# An antibody Fv against a Mucilaginibacter alpha/beta hydrolase

The target, an alpha/beta hydrolase from Mucilaginibacter or possibly one domain of it: MGINPAKIGIIGFSAGGHLASTAETHYKDALIPNKDNISLRPDFAILMYPVITFGDKTHQGSKDNLIGTTPTQAMVDLYSNEKQVTENTPPTLIIMAQDDGTVPIENAVLFYSALVKNKVKTEMHLYQKGGHGFGIDNRQSPDKWFDWCKHWLATNGF

The starting antibody Fv: VH: QVQLVQSGAEVKKPGSSVKVSCKASGGSLINHIVSWVRQAPGQGLEWMGWIFPFLDVTNYAQKFQGRVIITADESSNTAYMELNSLKSEDTAVYYCAKMNNDGVVRLGRGELGTPDIWGQGTMVTVSS VL: DIVLTQTPLSLPVSLGDQASISCRSSQSLLNIYGNTYLHWYLQKPGQSPKLLIYKVSNRYSGVPDRFSGSGSGTDFTLKISRVEAEDLGVYFCSQTSHYPTITFGAGTKLELK

The predicted pose of the binder on its target:
């Protein structure tokens, strides 16, 4: 893959997509003093079939694990990562299949829409078929998203 | 749930190479960093390198740089470690280990996670 | 380079004793994300290492509660409240805090007196 070693990347899969998108939208919430003024902001994110929202289209298990079964609306909104995108959110690539039976497609669509509205560099590839968890090779499509990933990373200097 | 099964023991001559396989079942390797660690008889554990198969990113311990090649094949769900120019001091048990990272991999100023699942080990004996 | 120094290297015990093993790192294991990736493993003869404690103090699944880990920064301790025969073997500490490296201590052999 030839990733630029000077760049900080974060890659999240499924429920880990919520962790990754939280890291890219909440990076100013550092847990320790940053005495060397080191930014915790990733330079880019890749989100594979990600959980994003804790709203109506959430993956319930992920929501329950992070904020409990009786969260306040404020907690739901804070961790609905589509609602936390800013113009400073790092460039993000999103890959998903619309027939995902585990994570509703709205997770990808909502996040993509928020990135575009905030003028964040982004690309999204949605397969018609692939289910959940197909990895690098969606065997239900001849299209190789990995080639598009390489191009996107190169174009943006990653 | 993930299990790692390694290839069988090998006897090799000095100057040759060995390629050890590490096949996963019960889950995919591609989403995880896979590390290789060896242990010479009566000695401690020594990290050799790792691969993140998803982006084909590798890192090798300085001691092994230039002699070790770590690869992965998604279609067979298998990682490989090849050690070249074998010497008698390379006689060891070779382990693969899957890193647990909670579905997130950070590269650059990153986090590897925790080696939680280990293969059974592969004895490689280098003798004349 | 990170060095992990374990003490003692050999720990003779009687069954039922409390055991304590120290791991000292040459550098702080607190990373920029606020995590400390210091782990403990048990290796029995002829077996691969088995994870006991991860990230200082978290027991891995299936590990009895007689095992506990503690520490911060550079100093870490594994305790076994009541040693059982199945606990005998070699204990290793390991760090994964200093990306991209993985480091192991030299080991502590827990053995019968």
């Amino acid at each position: 893959m030839g990733i630029n070693p000077a760049k900080i990347g974060i890659i999240g899969f499924s429920a880990g997509g919520h962790l990754a998108s939280t890291a890219e939208t909440h990076y100013k919430d550092a847990l320790i003093p940053n005495k060397d003024n080191i930014s915790l902001r990733p330079d880019f994110a890749i989100l594979m079939y990600p959980v994003i929202t804790f709203g109506d289209k959430t993956h319930q298990g992920s929501k329950d694990n992070l904020i409990g079964t009786t969260p306040t609306q404020a907690m739901v909104d804070l961790y609905s990562n589509e609602k936390q995108v800013t113009e400073n959110t790092p460039p993000t690539l999103i890959i998903m299949a619309q027939d995902d039976g585990t994570v509703p497609i709205e997770n990808a669509v909502l996040f993509y829409s928020a990135l575009v509205k905030n003028k964040v560099k982004t690309e999204m590839h949605l397969y018609q078929k692939g289910g959940h968890g197909f990895g690098i090779d969606n065997r239900q499509s001849p299209d190789k998203w990995f080639d598009w990933c390489k191009h996107w990373l190169a174009t943006n200097g990653f | 749930q993930v299990q790692l099964v390694q290839s069988g023991a090998e006897v090799k001559k000095p100057g040759s190479s060995v390629k050890v396989s590490c096949k996963a079942s019960g889950g995919s390797l591609i989403n995880h960093i896979v590390s290789w660690v060896r242990q010479a008889p009566g000695q401690g554990l020594e990290w050799m390198g790792w691969i993140f198969p998803f982006l084909d990113v590798t890192n090798y311990a300085q001691k092994f740089q230039g002699r070790v090649i770590i690869t992965a094949d998604e279609s067979s769900n298998t990682a490989y470690m090849e050690l070249n120019s074998l010497k008698s001091e390379d006689t060891a048990v070779y382990y693969c280990a899957k890193m647990n990272n909670d579905g997130v991999v950070r590269l650059g100023r990153g986090e590897l996670g925790t080696p939680d699942i280990w293969g059974q080990g592969t004895m490689v004996t280098v003798s004349s | 380079d990170i060095v992990l120094t374990q003490t003692p290297l050999s720990l003779p015990v009687s069954l039922g004793d409390q055991a304590s093993i120290s791991c000292r790192s040459s550098q702080s294991l607190l990373n920029i994300y606020g995590n400390t990736y210091l782990h403990w493993y048990l290796q029995k003869p002829g077996q691969s290492p088995k994870l006991l404690i991860y990230k200082v103090s978290n027991r891995y699944s299936g590990v009895p509660d007689r095992f506990s880990g503690s520490g911060s920064g550079t100093d870490f301790t594994l305790k076994i409240s009541r040693v059982e025969a199945e606990d005998l073997g070699v204990y290793f500490c390991s760090q994964t805090s200093h990306y991209p490296t993985i480091t192991f201590g030299a080991g502590t052999k827990l053995e019968l007196k």

The site is largely hydrophobic. It includes the target's strand from Ile8 to Phe13, a neighboring strand bearing Ile46, helical residues such as Leu19, Trp145 and Leu153, and loop residues such as Ile3, Ile38 and Leu40. Heavy-chain CDR-H3 runs along the first strand, CDR-H2 lies between it and Trp145, and light-chain CDR-L1 meets the loop around Ile38.

All structures and binding outcomes here are predictions, with no measured affinities behind them. Residues are numbered sequentially along each chain, not by an antibody scheme. Each mutant is compared with the reference, the best design up to that point.

## The light-chain edge and the CDR-H3 strand

Light-chain I32T replaces an isoleucine that touches target Ile38 and Leu40. Predicted binding is about the same, and the starting design remains the reference. Threonine keeps Ile38 but gives up Leu40, suggesting that this contact contributes little.

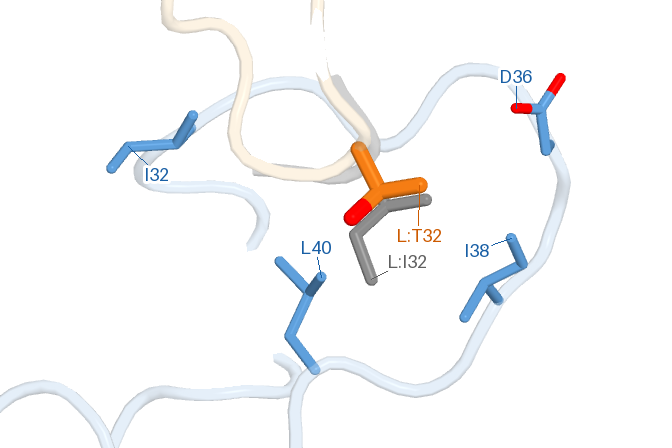
Light-chain I32T beside target Ile32, Asp36, Ile38 and Leu40, with the old side chain gray, the new one orange and target residues blue. These views use one predicted model apiece and draw its polar contacts as dashes; the text counts only contacts that most of the models share.

Heavy-chain V105P alters a valine whose backbone hydrogen-bonds to that of target Ile11. The swap is predicted to impair binding severely and is dropped. The mutant cannot be placed reliably on the target, so its contacts are unknown. Proline lacks an amide hydrogen and restricts the backbone, either of which could disrupt strand pairing.

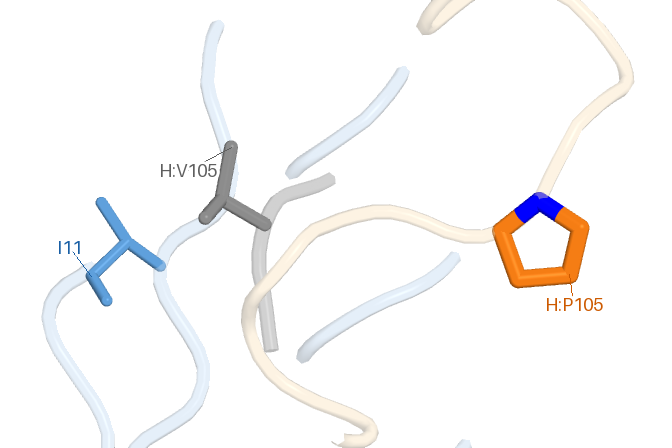
Heavy-chain V105P, laid onto the reference pose, beside target Ile11.

Heavy-chain R109M changes an arginine resting against target Ile8 and Ile38. Predicted binding is weaker, so arginine stays. Methionine reaches Ile8 alone. Arginine's length or charged tip may matter, although it has no evident salt-bridge partner on the target.

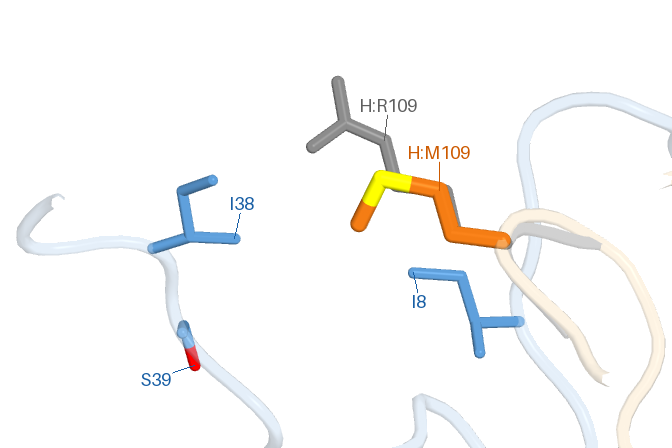
Heavy-chain R109M with target Ile8, Ile38 and Ser39.

## CDR-H2 and the patch around target Trp145

Heavy-chain F54M exchanges a phenylalanine lying among target Ile11, Phe13, Met48, Ile136 and Trp145. This is predicted to improve binding, and the mutant becomes the reference. Methionine lets go of Ile136, keeps the rest and adds Ile46 and Cys149. Heavy-chain Ile30 also gains target Trp145 and Phe146, while heavy-chain Leu55 gains target Leu153. A flexible hydrophobic chain probably fits this recess better than a rigid ring, letting its neighbors settle closer.

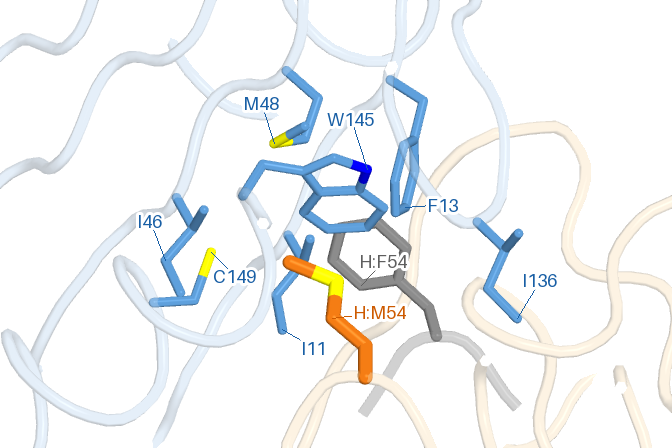
Heavy-chain F54M among target Ile11, Phe13, Ile46, Met48, Ile136, Trp145 and Cys149.

Heavy-chain M54T shortens that methionine, which spans the recess from target Ile11 and Phe13 to Trp145 and Cys149. The change is predicted to diminish binding, and methionine is retained. Threonine holds on to Trp145 alone, and heavy-chain Val105 loses its packing against target Ile11. A short, polar side chain probably leaves this hydrophobic space underfilled.

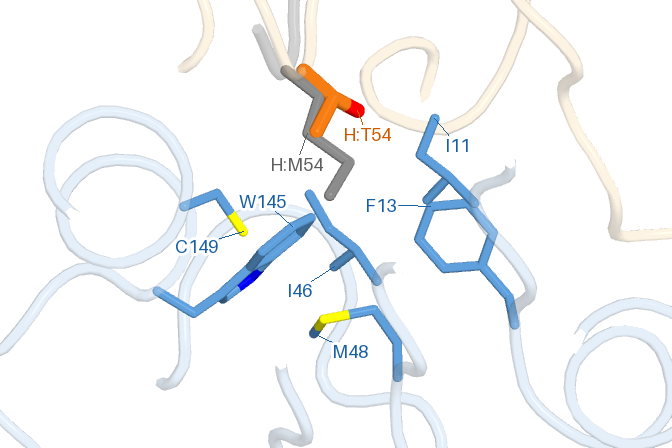
Heavy-chain M54T with target Ile11, Phe13, Ile46, Met48, Trp145 and Cys149.

## CDR-H3 along target Ile8 to Ile11

Heavy-chain R109I returns to the arginine that meets target Ile8 and Ile38. Predicted binding is much weaker, and the reference stands. Like methionine, isoleucine touches Ile8 but misses Ile38; heavy-chain Val105 also slips from its packing with target Ile11. Hydrophobicity alone seems insufficient here, and a shorter, branched residue may disturb the loop further.

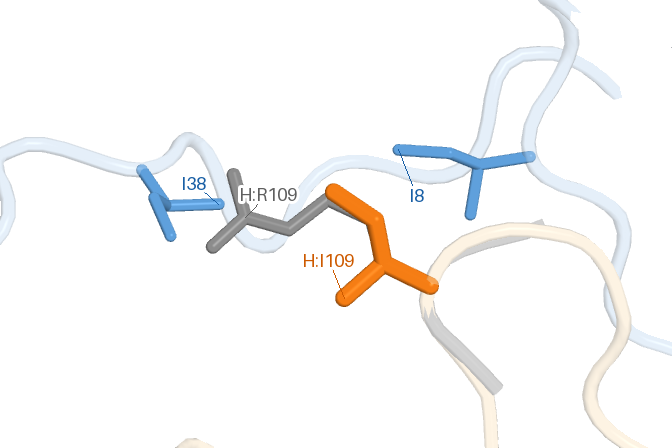
Heavy-chain R109I near target Ile8 and Ile38.

Heavy-chain V105T puts a hydroxyl in place of one methyl on a valine that, in this reference, both hydrogen-bonds to target Ile11 and nestles against it. The swap is predicted to destabilize the complex greatly and is not kept. The backbone bond survives, but the packing disappears, as does a distant salt bridge between heavy-chain Glu74 and target Lys150. Since the two residues are so similar in shape, the position appears to need a nonpolar side chain as well as a pairing backbone.

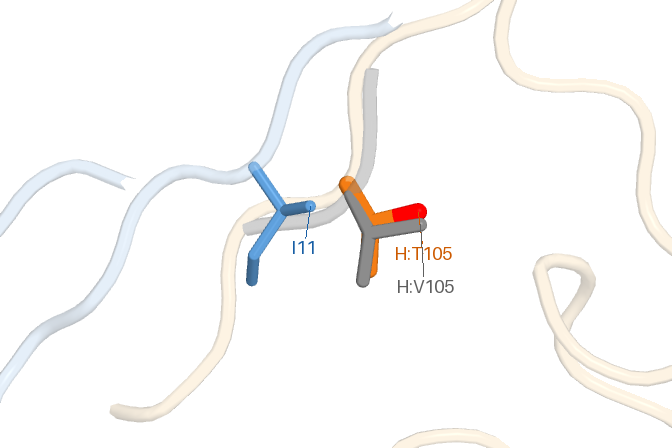
Heavy-chain V105T beside target Ile11.

Heavy-chain G108D adds an acidic side chain where glycine only grazes target Lys7 and Ile8. It is predicted to diminish binding sharply, so glycine stays. Aspartate merely brushes Ile8, forming no salt bridge with Lys7. Heavy-chain Met54 trades target Ile46 and Cys149 for Phe146, and heavy-chain Ile30 loses target Trp145. An uncompensated charge may be unsettling the wider interface.

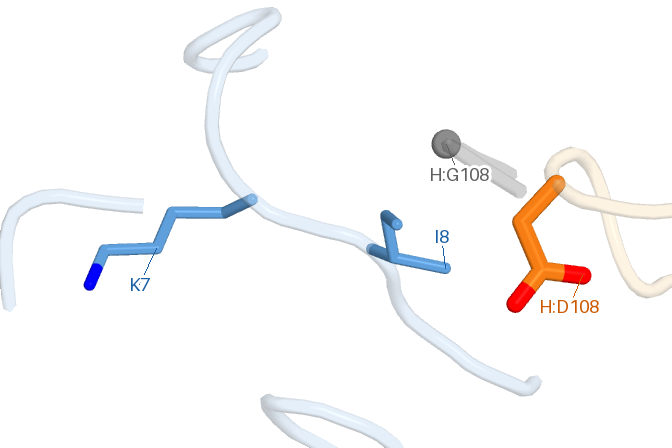
Heavy-chain G108D near target Lys7 and Ile8.

Heavy-chain R106Y replaces an arginine that leans on target Ile10. This swap is predicted to boost binding and joins F54M in the reference. Tyrosine covers both Ile8 and Ile10, and the pose shifts. Heavy-chain Leu107 picks up target Ile3 and Gly9, and heavy-chain Asp56 forms a backbone hydrogen bond with target Met1. In exchange, heavy-chain Ile30 loses target Trp145 and Phe146, and heavy-chain Met54 loses target Ile11. An aromatic ring plausibly suits the isoleucines better than a charged group, though the shift makes the cause hard to isolate.

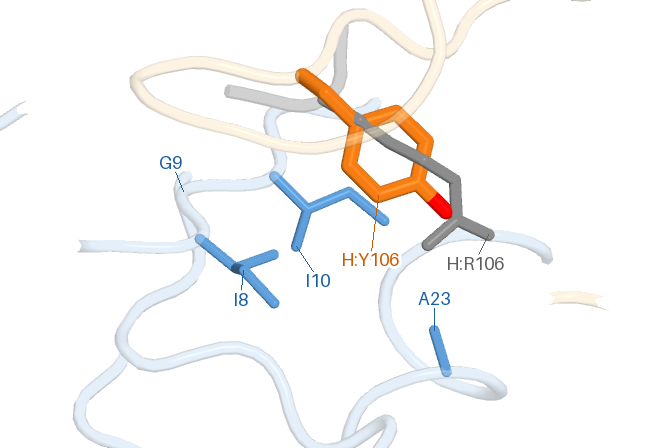
Heavy-chain R106Y with target Ile8, Gly9, Ile10 and Ala23.

## Where CDR-H3 meets the target's N-terminal loop

Heavy-chain G108K places a basic residue at the glycine, which now skims target Ile3, Asn4, Pro5 and Lys7. Predicted binding is far weaker, and the swap is discarded. Lysine hydrogen-bonds to the Pro5 backbone and lies against Pro5 and Lys7. However, heavy-chain Asp56, Tyr106 and Leu107 lose their new contacts with target Met1, Ile8 and Ile3, respectively. As with aspartate, accommodating a charge seems to come at the expense of contacts elsewhere.

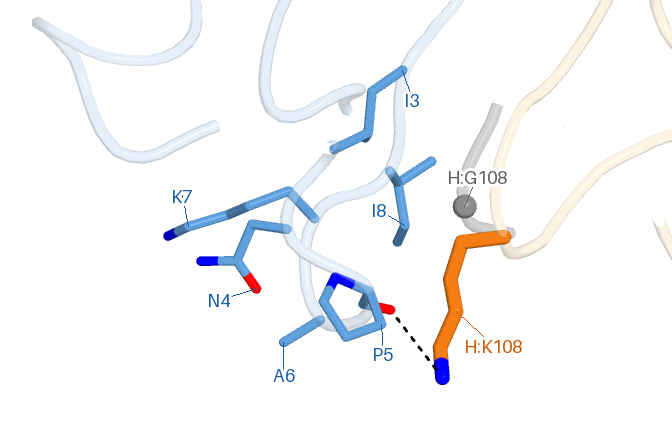
Heavy-chain G108K beside the target segment from Ile3 to Ile8.

Heavy-chain L107I moves the branch point of a leucine that touches target Ile3, Gly9 and Phe44 and makes a backbone hydrogen bond with Gly9. The swap is predicted to stabilize the complex and is carried forward. Isoleucine preserves the bond and trades Phe44 for Ile11. Heavy-chain Met54 recovers target Ile11 and Ile46, and heavy-chain Leu55 recovers target Leu153. The bond to target Met1 is lost, along with the contacts of heavy-chain Tyr106 with target Ile8 and heavy-chain Arg109 with target Ala6. Beta-branched residues favor extended backbones, which may help seat the strand and CDR-H2 together.

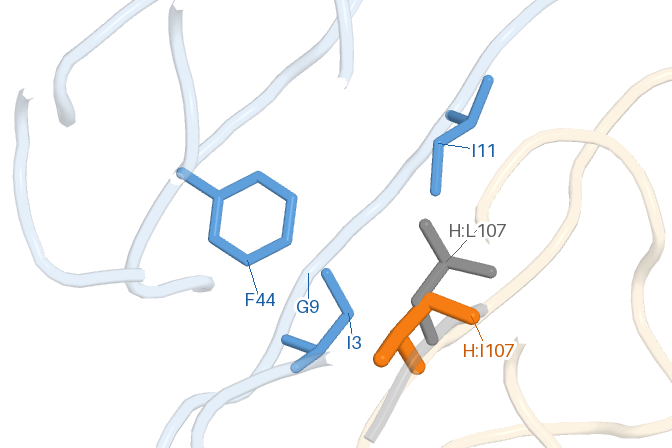
Heavy-chain L107I with target Ile3, Gly9, Ile11 and Phe44.

## The rim of the interface

Heavy-chain E111A trims a CDR-H3 glutamate that has no lasting contact with the target. Predicted binding is essentially unchanged, as is the reference. Alanine makes no steady contact either, and although a few contacts rearrange elsewhere, the charge appears dispensable.

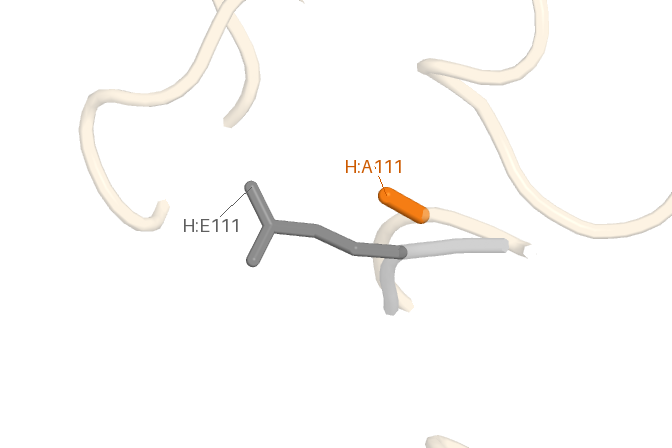
Heavy-chain E111A, with no target residue close enough to be drawn.

Light-chain G34Q adds a side chain to a CDR-L1 glycine that likewise lacks a steady partner. The swap is predicted to be about neutral and is not adopted. Glutamine reaches target Pro33, but this peripheral contact seems to add little.

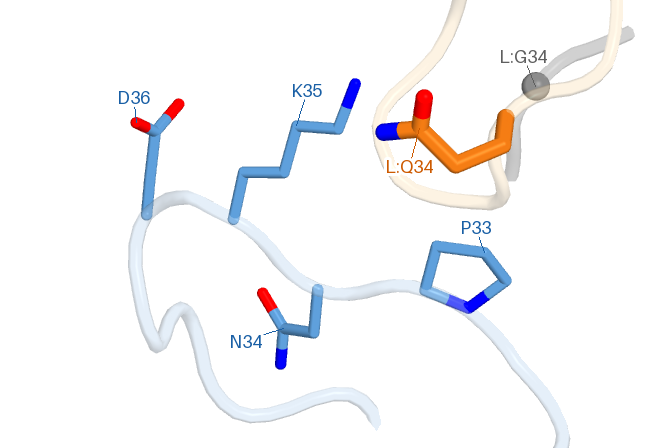
Light-chain G34Q near target Pro33, Asn34, Lys35 and Asp36.

Heavy-chain G108Y installs an aromatic ring at the glycine, here in only faint contact with target Lys7. Predicted binding stays about level, and glycine remains. Tyrosine meets target Asn4, Lys7, Phe44 and Phe158. Heavy-chain Tyr106 and Ile107 gain target Ile8 and Phe44, respectively, while heavy-chain Val57 loses target Ile3. Bulk can evidently be accommodated, pointing to charge as the likelier problem with aspartate and lysine, although each was tried in a different reference. The contacts do not explain why the extra packing brings no gain.

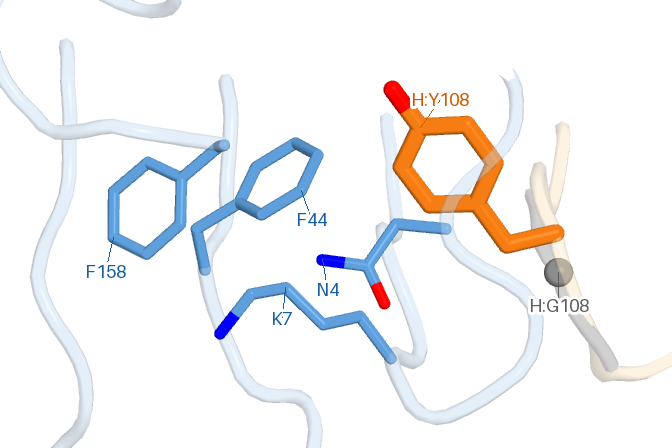
Heavy-chain G108Y with target Asn4, Lys7, Phe44 and Phe158.

## Hydrophobic contacts of CDR-H2 and CDR-L1

Heavy-chain L55I reshapes a leucine that bridges target Ile3, Ile11 and Leu153. It is predicted to impair binding substantially, so leucine is kept. Isoleucine abandons those partners for Met1 and Phe146, while heavy-chain Met54 loses target Ile46 and heavy-chain Val57 loses target Ile3. Branching nearer the backbone probably misplaces this part of CDR-H2. The exchange favored at heavy-chain position 107 thus has the opposite predicted effect here.

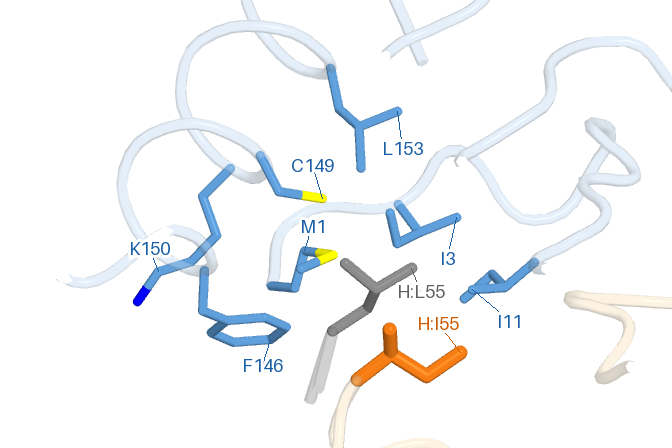
Heavy-chain L55I among target Met1, Ile3, Ile11, Phe146, Cys149, Lys150 and Leu153.

Light-chain Y33R replaces a tyrosine resting on target Leu40. Predicted binding scarcely changes, and the reference holds. Arginine only glances off Leu40, while heavy-chain Met54 gains target Met48. As with light-chain I32T, loosening a contact with Leu40 appears to cost little.

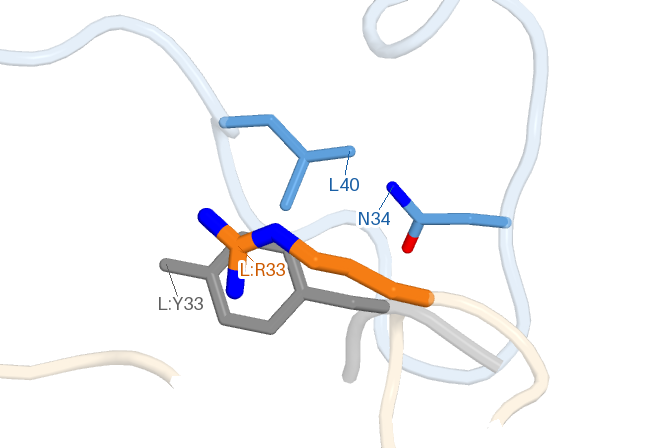
Light-chain Y33R near target Asn34 and Leu40.

## The complex as a whole

The best design carries heavy-chain F54M+R106Y+L107I: VH: QVQLVQSGAEVKKPGSSVKVSCKASGGSLINHIVSWVRQAPGQGLEWMGWIFPMLDVTNYAQKFQGRVIITADESSNTAYMELNSLKSEDTAVYYCAKMNNDGVVYIGRGELGTPDIWGQGTMVTVSS VL: DIVLTQTPLSLPVSLGDQASISCRSSQSLLNIYGNTYLHWYLQKPGQSPKLLIYKVSNRYSGVPDRFSGSGSGTDFTLKISRVEAEDLGVYFCSQTSHYPTITFGAGTKLELK

Its predicted binding is much stronger than that of the starting Fv, and its interface is modelled with confidence.

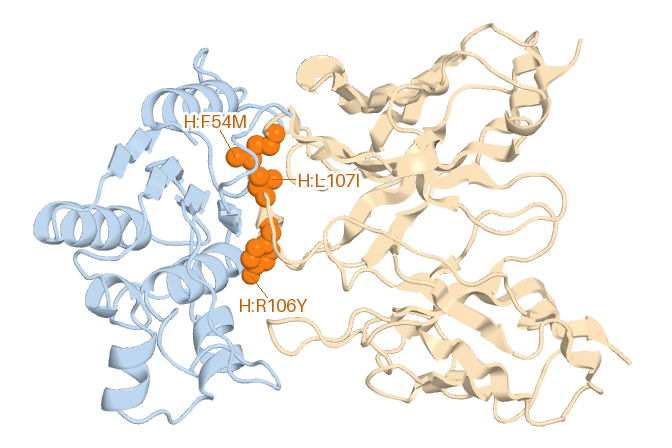
The final complex, with the target pale blue, the binder pale orange and the side chains that differ from the start as orange spheres.

## What this target wants from a binder

The predictions favor a CDR-H3 that pairs with the target's strand, with heavy-chain Gly103, Val105 and Ile107 making backbone hydrogen bonds to target Phe13, Ile11 and Gly9. Along this heavy-chain stretch, they favor nonpolar valine at 105, aromatic tyrosine at 106 over target Ile10, beta-branched isoleucine at 107 and long, charged arginine at 109. In CDR-H2, they favor flexible methionine at 54, reaching toward target Ile46, Trp145 and Cys149, and leucine at 55, bridging target Ile3, Ile11 and Leu153.

The heavy-chain swaps they argue against are proline or threonine at 105, threonine at 54, isoleucine at 55, methionine or isoleucine at 109, and either charge at 108, where glycine or tyrosine serves. Heavy-chain position 111 and light-chain positions 32 to 34 tolerate the swaps tried, without predicted benefit. Overall, the predictions reward closely fitted hydrophobic side chains around an intact strand pairing more than added contacts at the rim.